# Nanobody against a *Clostridium* PTS glucose transporter IIA subunit: interface trials

## The starting design and how it sits

The target was the IIA subunit of a PTS glucose transporter from *Clostridium* sp., part of a bacterial system that takes up sugar and phosphorylates it on the way in. The sequence used may be a single domain of it.

Target sequence: MFNIFKKKKDLKAICNGKCIPLESVNDDVFSSKMMGDGIAIIPTSTTVVSPAKGKVTMIMEASKHALSILSEDGLELLIHIGLDSVKLNGEGFKLLIKVDEEVNVNTPLIEFDAKLLKENNIDSTIMLIITNDVEIKKACIDEDVIAGESVIVQY

The binder was a nanobody, a single antibody domain that reaches its target mostly through three loops, CDR1 to CDR3. Its residues are numbered straight along the chain, not by an antibody scheme.

Starting binder sequence: QVQLVESGGGLVQPGGSLRLSCAASGIIDVGSYMGWYRQAPGKQRELVARSRFIGKTDYADSVKGRFTISRDNDKSTVYLQMNSLKPEDTAVYYCNILRYDYSRGEWVDSWGQGTQVTVSS

This is the structural model for those sequences.
Amino acid sequence: MFNIFKKKKDLKAICNGKCIPLESVNDDVFSSKMMGDGIAIIPTSTTVVSPAKGKVTMIMEASKHALSILSEDGLELLIHIGLDSVKLNGEGFKLLIKVDEEVNVNTPLIEFDAKLLKENNIDSTIMLIITNDVEIKKACIDEDVIAGESVIVQY
Amino acid sequence: QVQLVESGGGLVQPGGSLRLSCAASGIIDVGSYMGWYRQAPGKQRELVARSRFIGKTDYADSVKGRFTISRDNDKSTVYLQMNSLKPEDTAVYYCNILRYDYSRGEWVDSWGQGTQVTVSS
């Protein structure tokens, strides 16, 4: 039966890097969980990919640093690249996807220029936030992860 | 420093409608609050409506069901649709943005100059 192949309720890594607790992010907007619970990744790669199958519902079109996905399981996901990166006004970011486009795990979303961020003193930490009321049962903490392969959140 | 430009105020009869707009001078990140306050003569400024960028919207009890706040992130603009206006809604309406200033490590308010709404009896 096709239902036998339903995946476990998990989210895959959105980039290569090291998972850290959201509480550890040096930005009270995220660390206070005012936008929801989630996880952060200190990136070692520059292509941000989808953590789940779903549809892109919002993109910050001018600044290109953040977008939202509605997953097939009904999670409202926010992906935000960098701390205070909105001030770059889109410089250093390239959108690879459009609003309303369907995505799968590992579908490329945004490419960012790590050197440019560093030159502008922008922390490149990437946040994955669940913005609706879904409980995280387990999150990856202090582990190295591989984009599209490693499980970073179980719900 | 963010500059705010309000529009849409005016004179309207009881039961009428107005739509206020507030445009910000720069891109406002998803973590910011955008909202509307009002101040009637002889009264303190009070919250009317505040959009939490994602999720819950706050309304003053006196405007629930009549006013609707909405936000257009691409245009850095917040709107207040005011329906079923009453004389007690007469006030100067102020746009507000509350954003985290990373360099200062604190939340910072920005205010518009205000727009007059008058509901004549």
């Amino acid at each position: 039966m096709f239902n036998i192949f339903k995946k476990k309720k998990d989210l895959k890594a959105i980039c290569n890097g090291k998972c850290i607790p959201l509480e550890s992010v040096n930005d009270d907007v995220f660390s206070s969980k005012m936008m929801g619970d989630g996880i952060a990744i200190i990136p070692t790669s520059t292509t941000v990919v989808s953590p789940a199958k779903g549809k892109v519902t919002m993109i910050m079109e001018a600044s290109k640093h953040a977008l939202s996905i509605l997953s097939e399981d009904g999670l409202e996901l926010l992906i935000h690249i960098g701390l205070d990166s909105v001030k770059l006004n889109g410089e250093g970011f390239k959108l690879l996807i459009k609003v309303d486009e369907e995505v799968n795990v590992n579908t490329p979303l945004i490419e960012f220029d790590a050197k440019l961020l560093k030159e502008n003193n922008i922390d490149s930490t990437i946040m994955l936030i669940i913005t609706n009321d879904v409980e995280i049962k387990k999150a990856c903490i202090d582990e190295d992860v591989i984009a599209g392969e490693s499980v970073i959140v179980q719900y | 420093q963010v500059q705010l430009v309000e529009s849409g105020g005016g004179l309207v009869q009881p039961g009428g409608s107005l739509r206020l707009s507030c445009a910000a001078s720069g891109i406002i990140d998803v973590g910011s609050y955008m909202g509307w306050y009002r101040q009637a003569p002889g009264k303190q400024r009070e919250l009317v409506a505040r959009s939490r960028f994602i999720g819950k919207t706050d309304y003053a009890d006196s405007v629930k069901g009549r006013f609707t706040i909405s936000r257009d992130n691409d245009k850095s603009t917040v709107y207040l649709q005011m329906n079923s206006l009453k004389p007690e809604d007469t006030a100067v309406y102020y746009c507000n943005i509350l954003r985290y200033d990373y360099s200062r490590g604190e939340w910072v308010d920005s205010w518009g100059q205000g727009t007059q709404v008058t509901v004549s009896s």

Every pose and every verdict below is a structure prediction model's opinion of the interface, not a bench result.

In the starting pose, CDR1 did much of the work. The binder's Ile27 sat among the target's Ala62, Ser63, Val86 and Asn89. Its Asp29 hydrogen-bonded to the target's His65 and His80, and its Val30 lay against the target's Met35, Met60 and Leu78. Tyr33 touched the target's Met34. From CDR2, Ile54 reached the target's Leu78 and Thr131. In CDR3, Tyr100 met the target's Asp28 and Val29, Tyr102 met Asp27 and Asp84, and Trp107 covered Val29 and Met34. The framework residue Asp74 touched the target's Glu61. The surface to be matched was therefore mixed: greasy and rich in methionine in the middle, with histidines on one side and acidic residues near CDR3.

## Trial 1: p.Val30Met/p.Tyr102Trp

This trial paired a CDR1 swap with a CDR3 swap. The interface with the target after p.Val30Met/p.Tyr102Trp was predicted to be much less stable, so the starting design remained the current lead. Val30 had been lying against the target's Met35, Met60 and Leu78, and Tyr102 against its Asp27 and Asp84. With both swaps in place the model could not settle on a trustworthy pose, which left no new contacts to read. Both new side chains are larger than the old ones, so crowding is a possible reason, but the pair cannot show which swap did the harm.

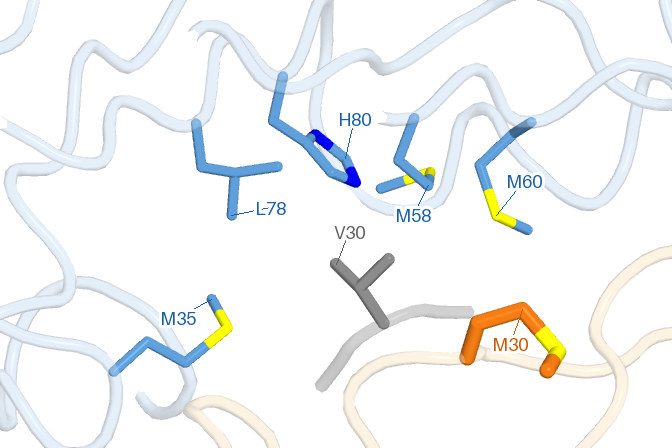
p.Val30Met laid onto the earlier design's pose, with the old side chain gray, the new one orange and the target's Met35, Met58, Met60, Leu78 and His80 blue. Throughout, dashed lines are the polar contacts of just the one model drawn; the text follows the consensus of the predictions, so the two can differ.

## Trial 2: p.Asp29Asn

This swap, in CDR1, took away a negative charge and changed the size very little. With p.Asp29Asn engineered into the binder, the target was expected to find it a far looser partner, and the lead did not change. Asp29 had hydrogen-bonded to the target's His65 and His80 and rested against Val86. The asparagine version gave no reliable pose. Asparagine can still hydrogen-bond, so the lost charge is the likelier reason: histidines can carry positive charge, which an aspartate would complement.

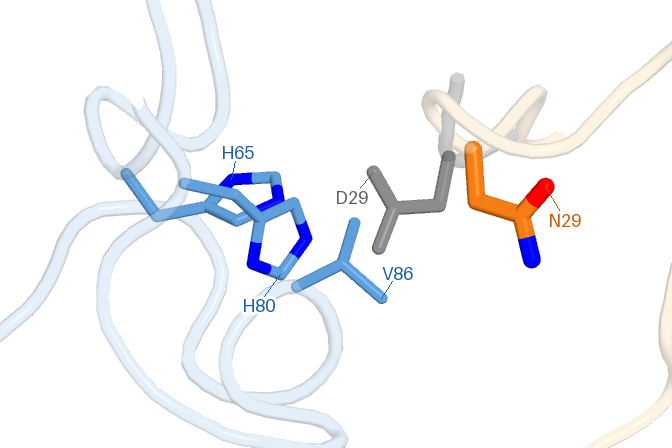
p.Asp29Asn, with the target's His65, His80 and Val86.

## Trial 3: p.Ile54Pro/p.Gly105Arg

Here a CDR2 swap came together with a CDR3 swap. Quick pass on p.Ile54Pro/p.Gly105Arg: the pair seemed to help predicted binding, and both swaps were carried forward in a new current lead. Pro54 kept the target's Thr131 but let go of Leu78, which the binder's neighboring Phe53 now touched. Gly105 had made no steady contact, whereas Arg105 hydrogen-bonded to the target's Asn26. In the framework, Asn73 gained the target's Met60, and Asp74 hydrogen-bonded to the backbone of Glu61. Val30 lost Leu78. The new polar contact from Arg105 may have contributed, but the two swaps were not separated here.

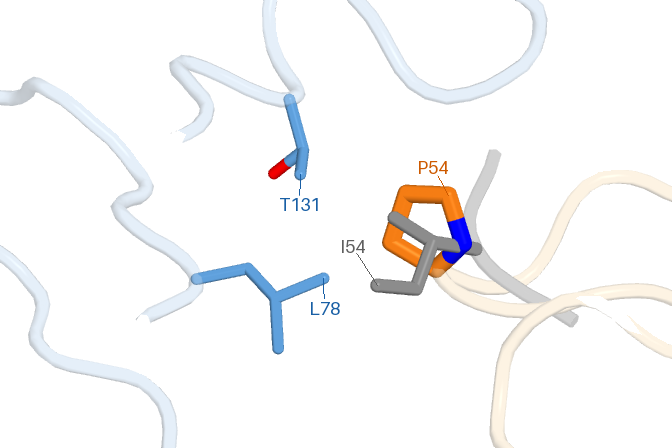
p.Ile54Pro, with the target's Leu78 and Thr131.

## Trial 4: p.Phe53Met

This swap, in CDR2, replaced an aromatic ring with a flexible, greasy chain. The interface with the target after p.Phe53Met was predicted to be about as stable as before, and the lead kept Phe53. The phenylalanine had touched the target's Met58 and Leu78; the methionine touched Met58 and Met60. Nearby, Val30 regained Leu78 but lost Met35, and Asp29 lost its packing against His80. One greasy side chain had stood in for another on a greasy patch, which probably explains the small effect.

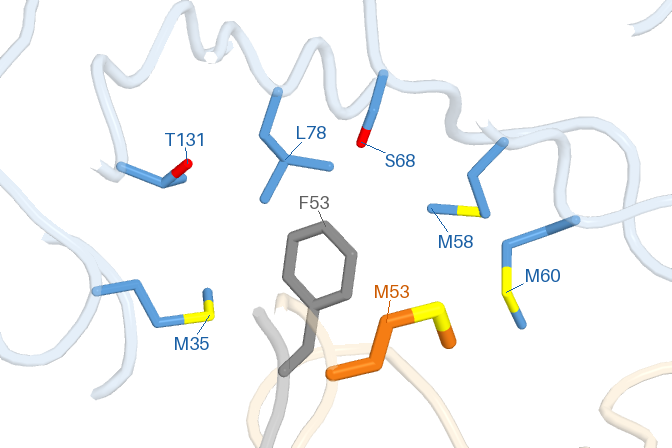
p.Phe53Met, with the target's Met35, Met58, Met60, Ser68, Leu78 and Thr131.

## Trial 5: p.Val30Phe

In CDR1, a small branched side chain gave way to a large aromatic one. With p.Val30Phe engineered in, the target was predicted to find the binder a looser partner, and the lead kept Val30. On contacts alone this looks surprising. Val30 had touched the target's Met35 and Met60, while Phe30 touched both of those plus Met58, Ala66 and Leu78. The neighbors paid for it: Phe53 lost Leu78, Asn73 lost Met60, and Asp29 lost its packing against His80. The bulkier ring probably displaced contacts that were already working.

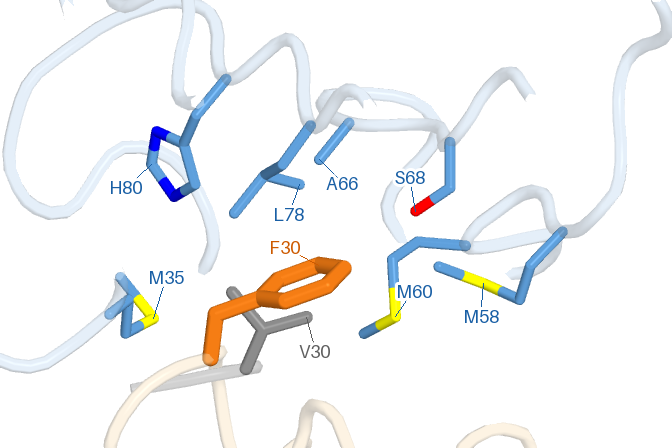
p.Val30Phe, with the target's Met35, Met58, Met60, Ala66, Ser68, Leu78 and His80.

## Trial 6: p.Pro54Ser

This trial returned to CDR2 and the proline now in the lead. Quick pass on p.Pro54Ser: it seemed to hurt predicted binding badly, so Pro54 stayed. The proline had rested against the target's Thr131, and with serine no dependable pose was found. Serine is smaller, more polar and less rigid, any of which might matter. A single contact with Thr131 does not by itself explain so large a drop.

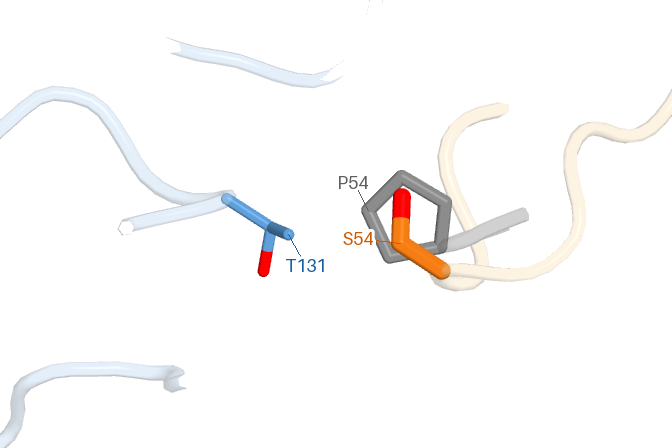
p.Pro54Ser, with the target's Thr131.

## Trial 7: p.Trp107Phe

This CDR3 swap exchanged a large aromatic side chain for a smaller one. The interface with the target after p.Trp107Phe was predicted to be more stable, and Phe107 became part of the current lead. The phenylalanine held both of the tryptophan's contacts, the target's Val29 and Met34. Elsewhere Pro54 gained Met35, while Tyr33 lost Met34 and Phe53 lost Leu78. A smaller ring may simply have fitted this spot with less crowding, though the contact changes alone do not prove it.

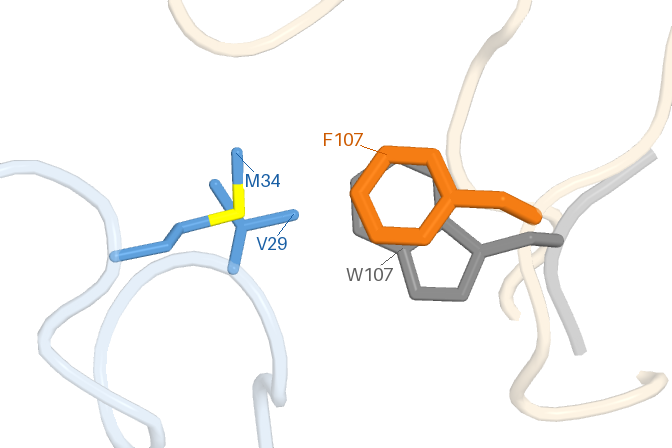
p.Trp107Phe, with the target's Val29 and Met34.

## Trial 8: p.Glu106Arg

Next door in CDR3, this swap reversed a charge. With p.Glu106Arg engineered in, the target was expected to find the binder an essentially unchanged partner, and the lead kept Glu106. Neither the glutamate nor the arginine made a steady contact with the target. The side changes were small: Arg52 gained the target's Met35, and Asp29 lost its packing against His80. A side chain that does not reach the target would be expected to matter little, even when its charge flips.

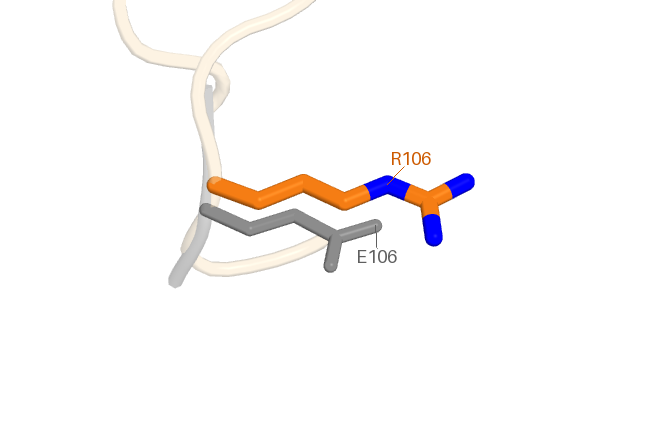
p.Glu106Arg, with no target residue close enough to be drawn.

## Trial 9: p.Asp29Tyr

This trial went back to Asp29 in CDR1, with a large aromatic replacement. Quick pass on p.Asp29Tyr: it seemed to hurt predicted binding severely, and Asp29 stayed in the lead. The aspartate had hydrogen-bonded to the target's His65 and His80 and lain against both, as well as Val86. With tyrosine, the model again offered no pose worth trusting. Like asparagine in trial 2, tyrosine lacks the negative charge, which fits the idea that the charge matters beside these histidines. Its extra bulk may have added to the problem.

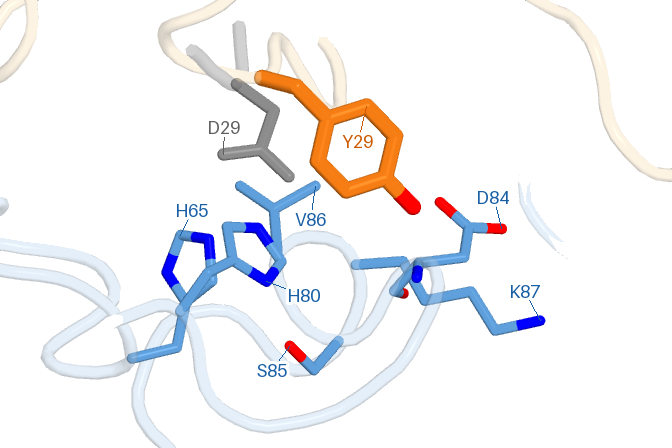
p.Asp29Tyr laid onto the earlier design's pose, with the target's His65, His80, Asp84, Ser85, Val86 and Lys87.

## Trial 10: p.Tyr102Leu

This CDR3 swap replaced an aromatic side chain that can hydrogen-bond with a purely greasy one. The interface with the target after p.Tyr102Leu was predicted to be more stable, and Leu102 entered the current lead. Tyr102 had hydrogen-bonded to the target's Asp27 and touched Asp84. Leu102 gave up that hydrogen bond, still lay against both aspartates, and added the target's Leu83. The binder's Tyr100 also picked up Asp27. Greasy contact with Leu83 probably made up for the lost polar one.

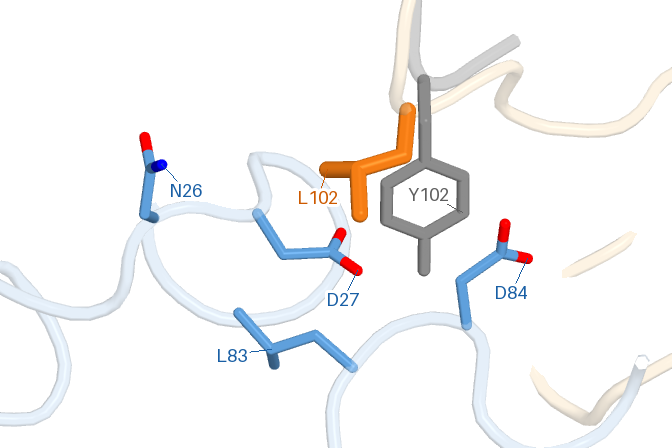
p.Tyr102Leu, with the target's Asn26, Asp27, Leu83 and Asp84.

## Trial 11: p.Ile27Leu/p.Gly31Ala

Both of these swaps were in CDR1, and both were modest. With p.Ile27Leu/p.Gly31Ala engineered in, the target was predicted to find the binder much the same partner as before, so neither swap was carried forward. Leu27 kept the target's Ala62, Ser63 and Asn89 but lost Val86. Gly31 had only grazed Val29, Met34 and Met35, while Ala31 settled against Met35, and Pro54 lost that same methionine. These are small trades between similar greasy groups, consistent with little net change, although two opposing effects could also be hidden in the pair.

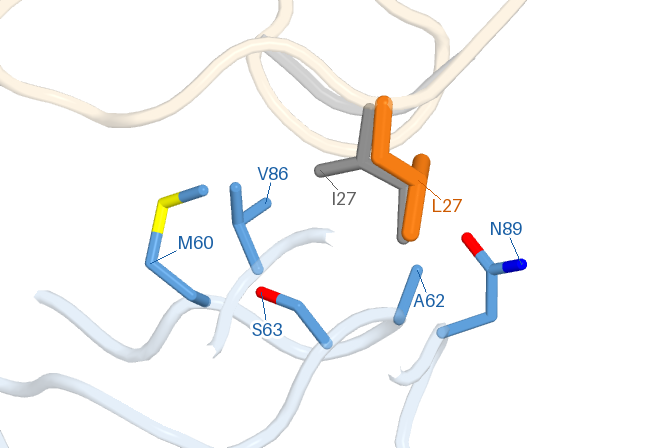
p.Ile27Leu, with the target's Met60, Ala62, Ser63, Val86 and Asn89.

## Trial 12: p.Leu102Pro

This trial tested proline at the CDR3 position that now held leucine. Quick pass on p.Leu102Pro: it seemed to hurt predicted binding by a wide margin, and Leu102 stayed. Of the leucine's three contacts, the target's Asp27, Leu83 and Asp84, the proline kept only Asp84. Losses spread further, with Asp29 dropping its packing against His80, Val30 dropping Met35 and Pro54 dropping Thr131, against a gain of Met60 by Phe53. Proline is shorter and stiffens the chain, so it probably could not reach Leu83 and may have disturbed the loop.

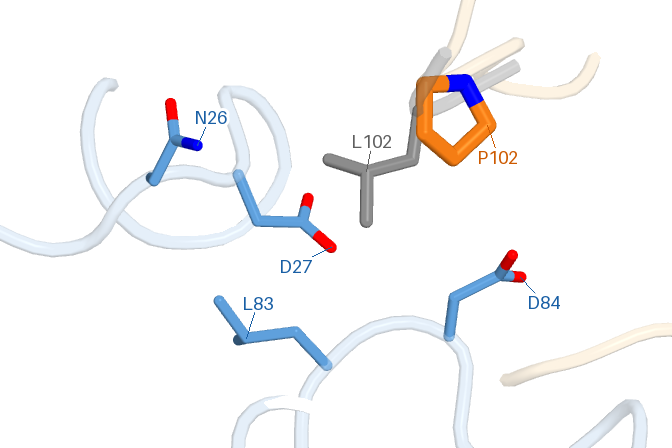
p.Leu102Pro, with the target's Asn26, Asp27, Leu83 and Asp84.

## Trial 13: p.Ile28Phe

This CDR1 swap enlarged a side chain at the edge of the interface. The interface with the target after p.Ile28Phe was predicted to be much less stable, and the lead kept Ile28. The isoleucine had only grazed the target's Met60, and the phenylalanine grazed Met60 and Val86. The clearer change was next door, where Ile27 lost the target's Ala62 and Ser63, while Phe53 gained Met60. The larger ring may have pushed Ile27 out of place.

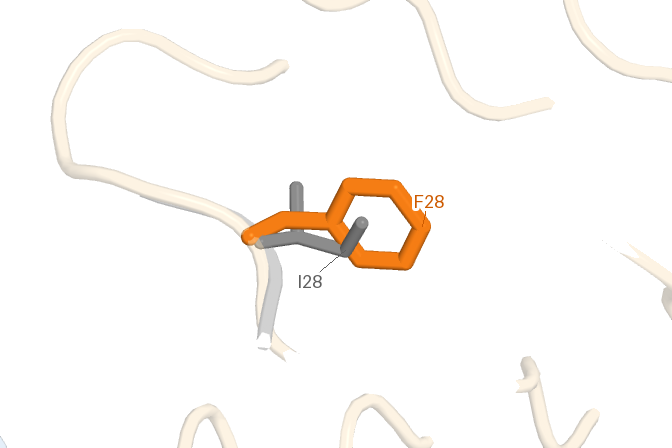
p.Ile28Phe, with no target residue close enough to be drawn.

## Trial 14: p.Val30Pro

Position 30 in CDR1 came up again, this time with proline. With p.Val30Pro engineered in, the target was expected to find the binder a far looser partner, and Val30 stayed. The valine had lain against the target's Met35 and Met60, and the proline version produced no pose firm enough to interpret. Proline is greasy too, so its rigidity is a more likely cause than any loss of greasy character.

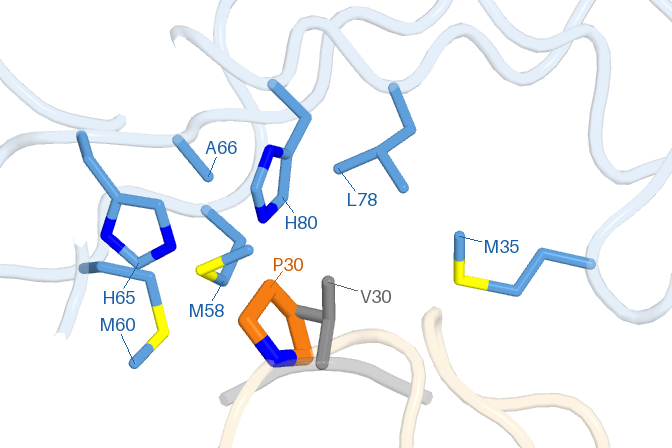
p.Val30Pro, with the target's Met35, Met58, Met60, His65, Ala66, Leu78 and His80.

## Trial 15: p.Tyr33Asn/p.Pro54Arg

This trial joined a CDR1 swap to a CDR2 swap. Quick pass on p.Tyr33Asn/p.Pro54Arg: the pair seemed to hurt predicted binding greatly, and the lead was unchanged. Tyr33 had touched the target's Met34, and Pro54 its Met35 and Thr131; neither replacement made a steady contact. Arg52 also lost its hydrogen bond to the backbone of Met34, while Phe53 gained Met35. Polar or charged groups had replaced greasier ones beside methionines, a plausible mismatch, but the blame cannot be divided between the two.

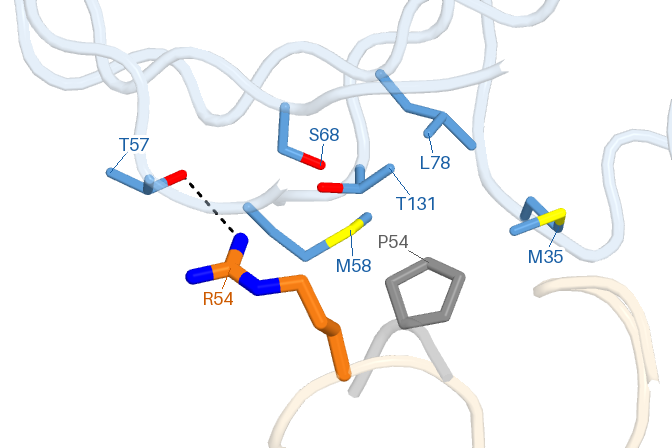
p.Pro54Arg, with the target's Met35, Thr57, Met58, Ser68, Leu78 and Thr131.

## Trial 16: p.Leu102Arg

The last trial put a positive charge at position 102 in CDR3. The interface with the target after p.Leu102Arg was predicted to be about as stable as before, so the lead kept Leu102. The arginine held the leucine's contacts with the target's Asp27, Leu83 and Asp84, formed salt bridges with both aspartates, and hydrogen-bonded to the backbone of Asn26. That looks like a clear gain on paper. The cost of stripping water from charged groups may have cancelled it.

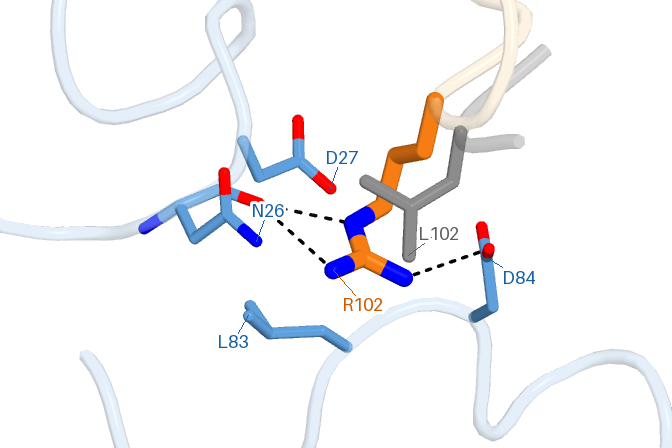
p.Leu102Arg, with the target's Asn26, Asp27, Leu83 and Asp84.

## The final design

The overall best was the lead from trial 10, carrying p.Ile54Pro/p.Tyr102Leu/p.Gly105Arg/p.Trp107Phe. It was predicted to bind far better than the starting design, with a confident modelled interface.

Final binder sequence: QVQLVESGGGLVQPGGSLRLSCAASGIIDVGSYMGWYRQAPGKQRELVARSRFPGKTDYADSVKGRFTISRDNDKSTVYLQMNSLKPEDTAVYYCNILRYDLSRREFVDSWGQGTQVTVSS

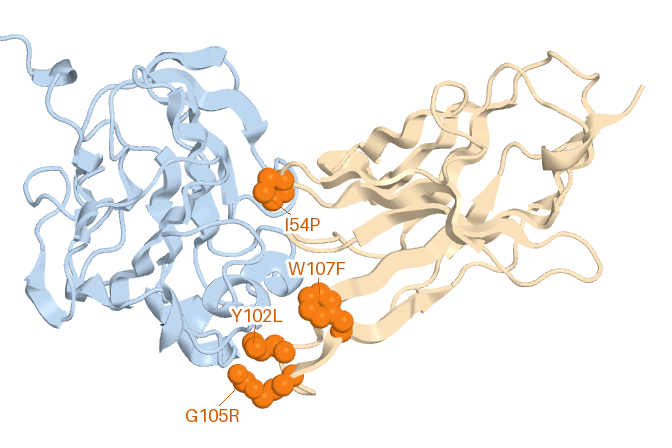
The whole final complex, with the target pale blue, the binder pale orange and the side chains that differ from the start, Pro54, Leu102, Arg105 and Phe107, as orange spheres.

## What this target wants from a binder

The predictions favor a negatively charged aspartate at position 29, facing the target's His65 and His80; neither asparagine nor tyrosine replaced it. At position 30 they favor compact valine against Met35 and Met60. Phenylalanine and proline both did worse there, and methionine failed in a pair that leaves its own effect open. Position 27 wants a greasy side chain, with leucine apparently tolerated, and position 28 should not grow to phenylalanine.

In CDR2, proline at 54 was favored over serine, and arginine there failed only alongside a change at Tyr33. Position 53 accepted either phenylalanine or methionine.

In CDR3, position 102 favored leucine over tyrosine near Asp27, Leu83 and Asp84. Arginine did equally well, while proline should be avoided. Phenylalanine was favored over tryptophan at 107. Arg105 offers a hydrogen bond to Asn26, but its benefit was never separated from that of Pro54. Position 106, which does not reach the target, tolerated a reversed charge.

The broader lesson is that more contacts did not guarantee a better prediction: Phe30 gained several and lost ground, and Arg102 added salt bridges without pulling ahead. The predictions favor side chains that fit without disturbing their neighbors.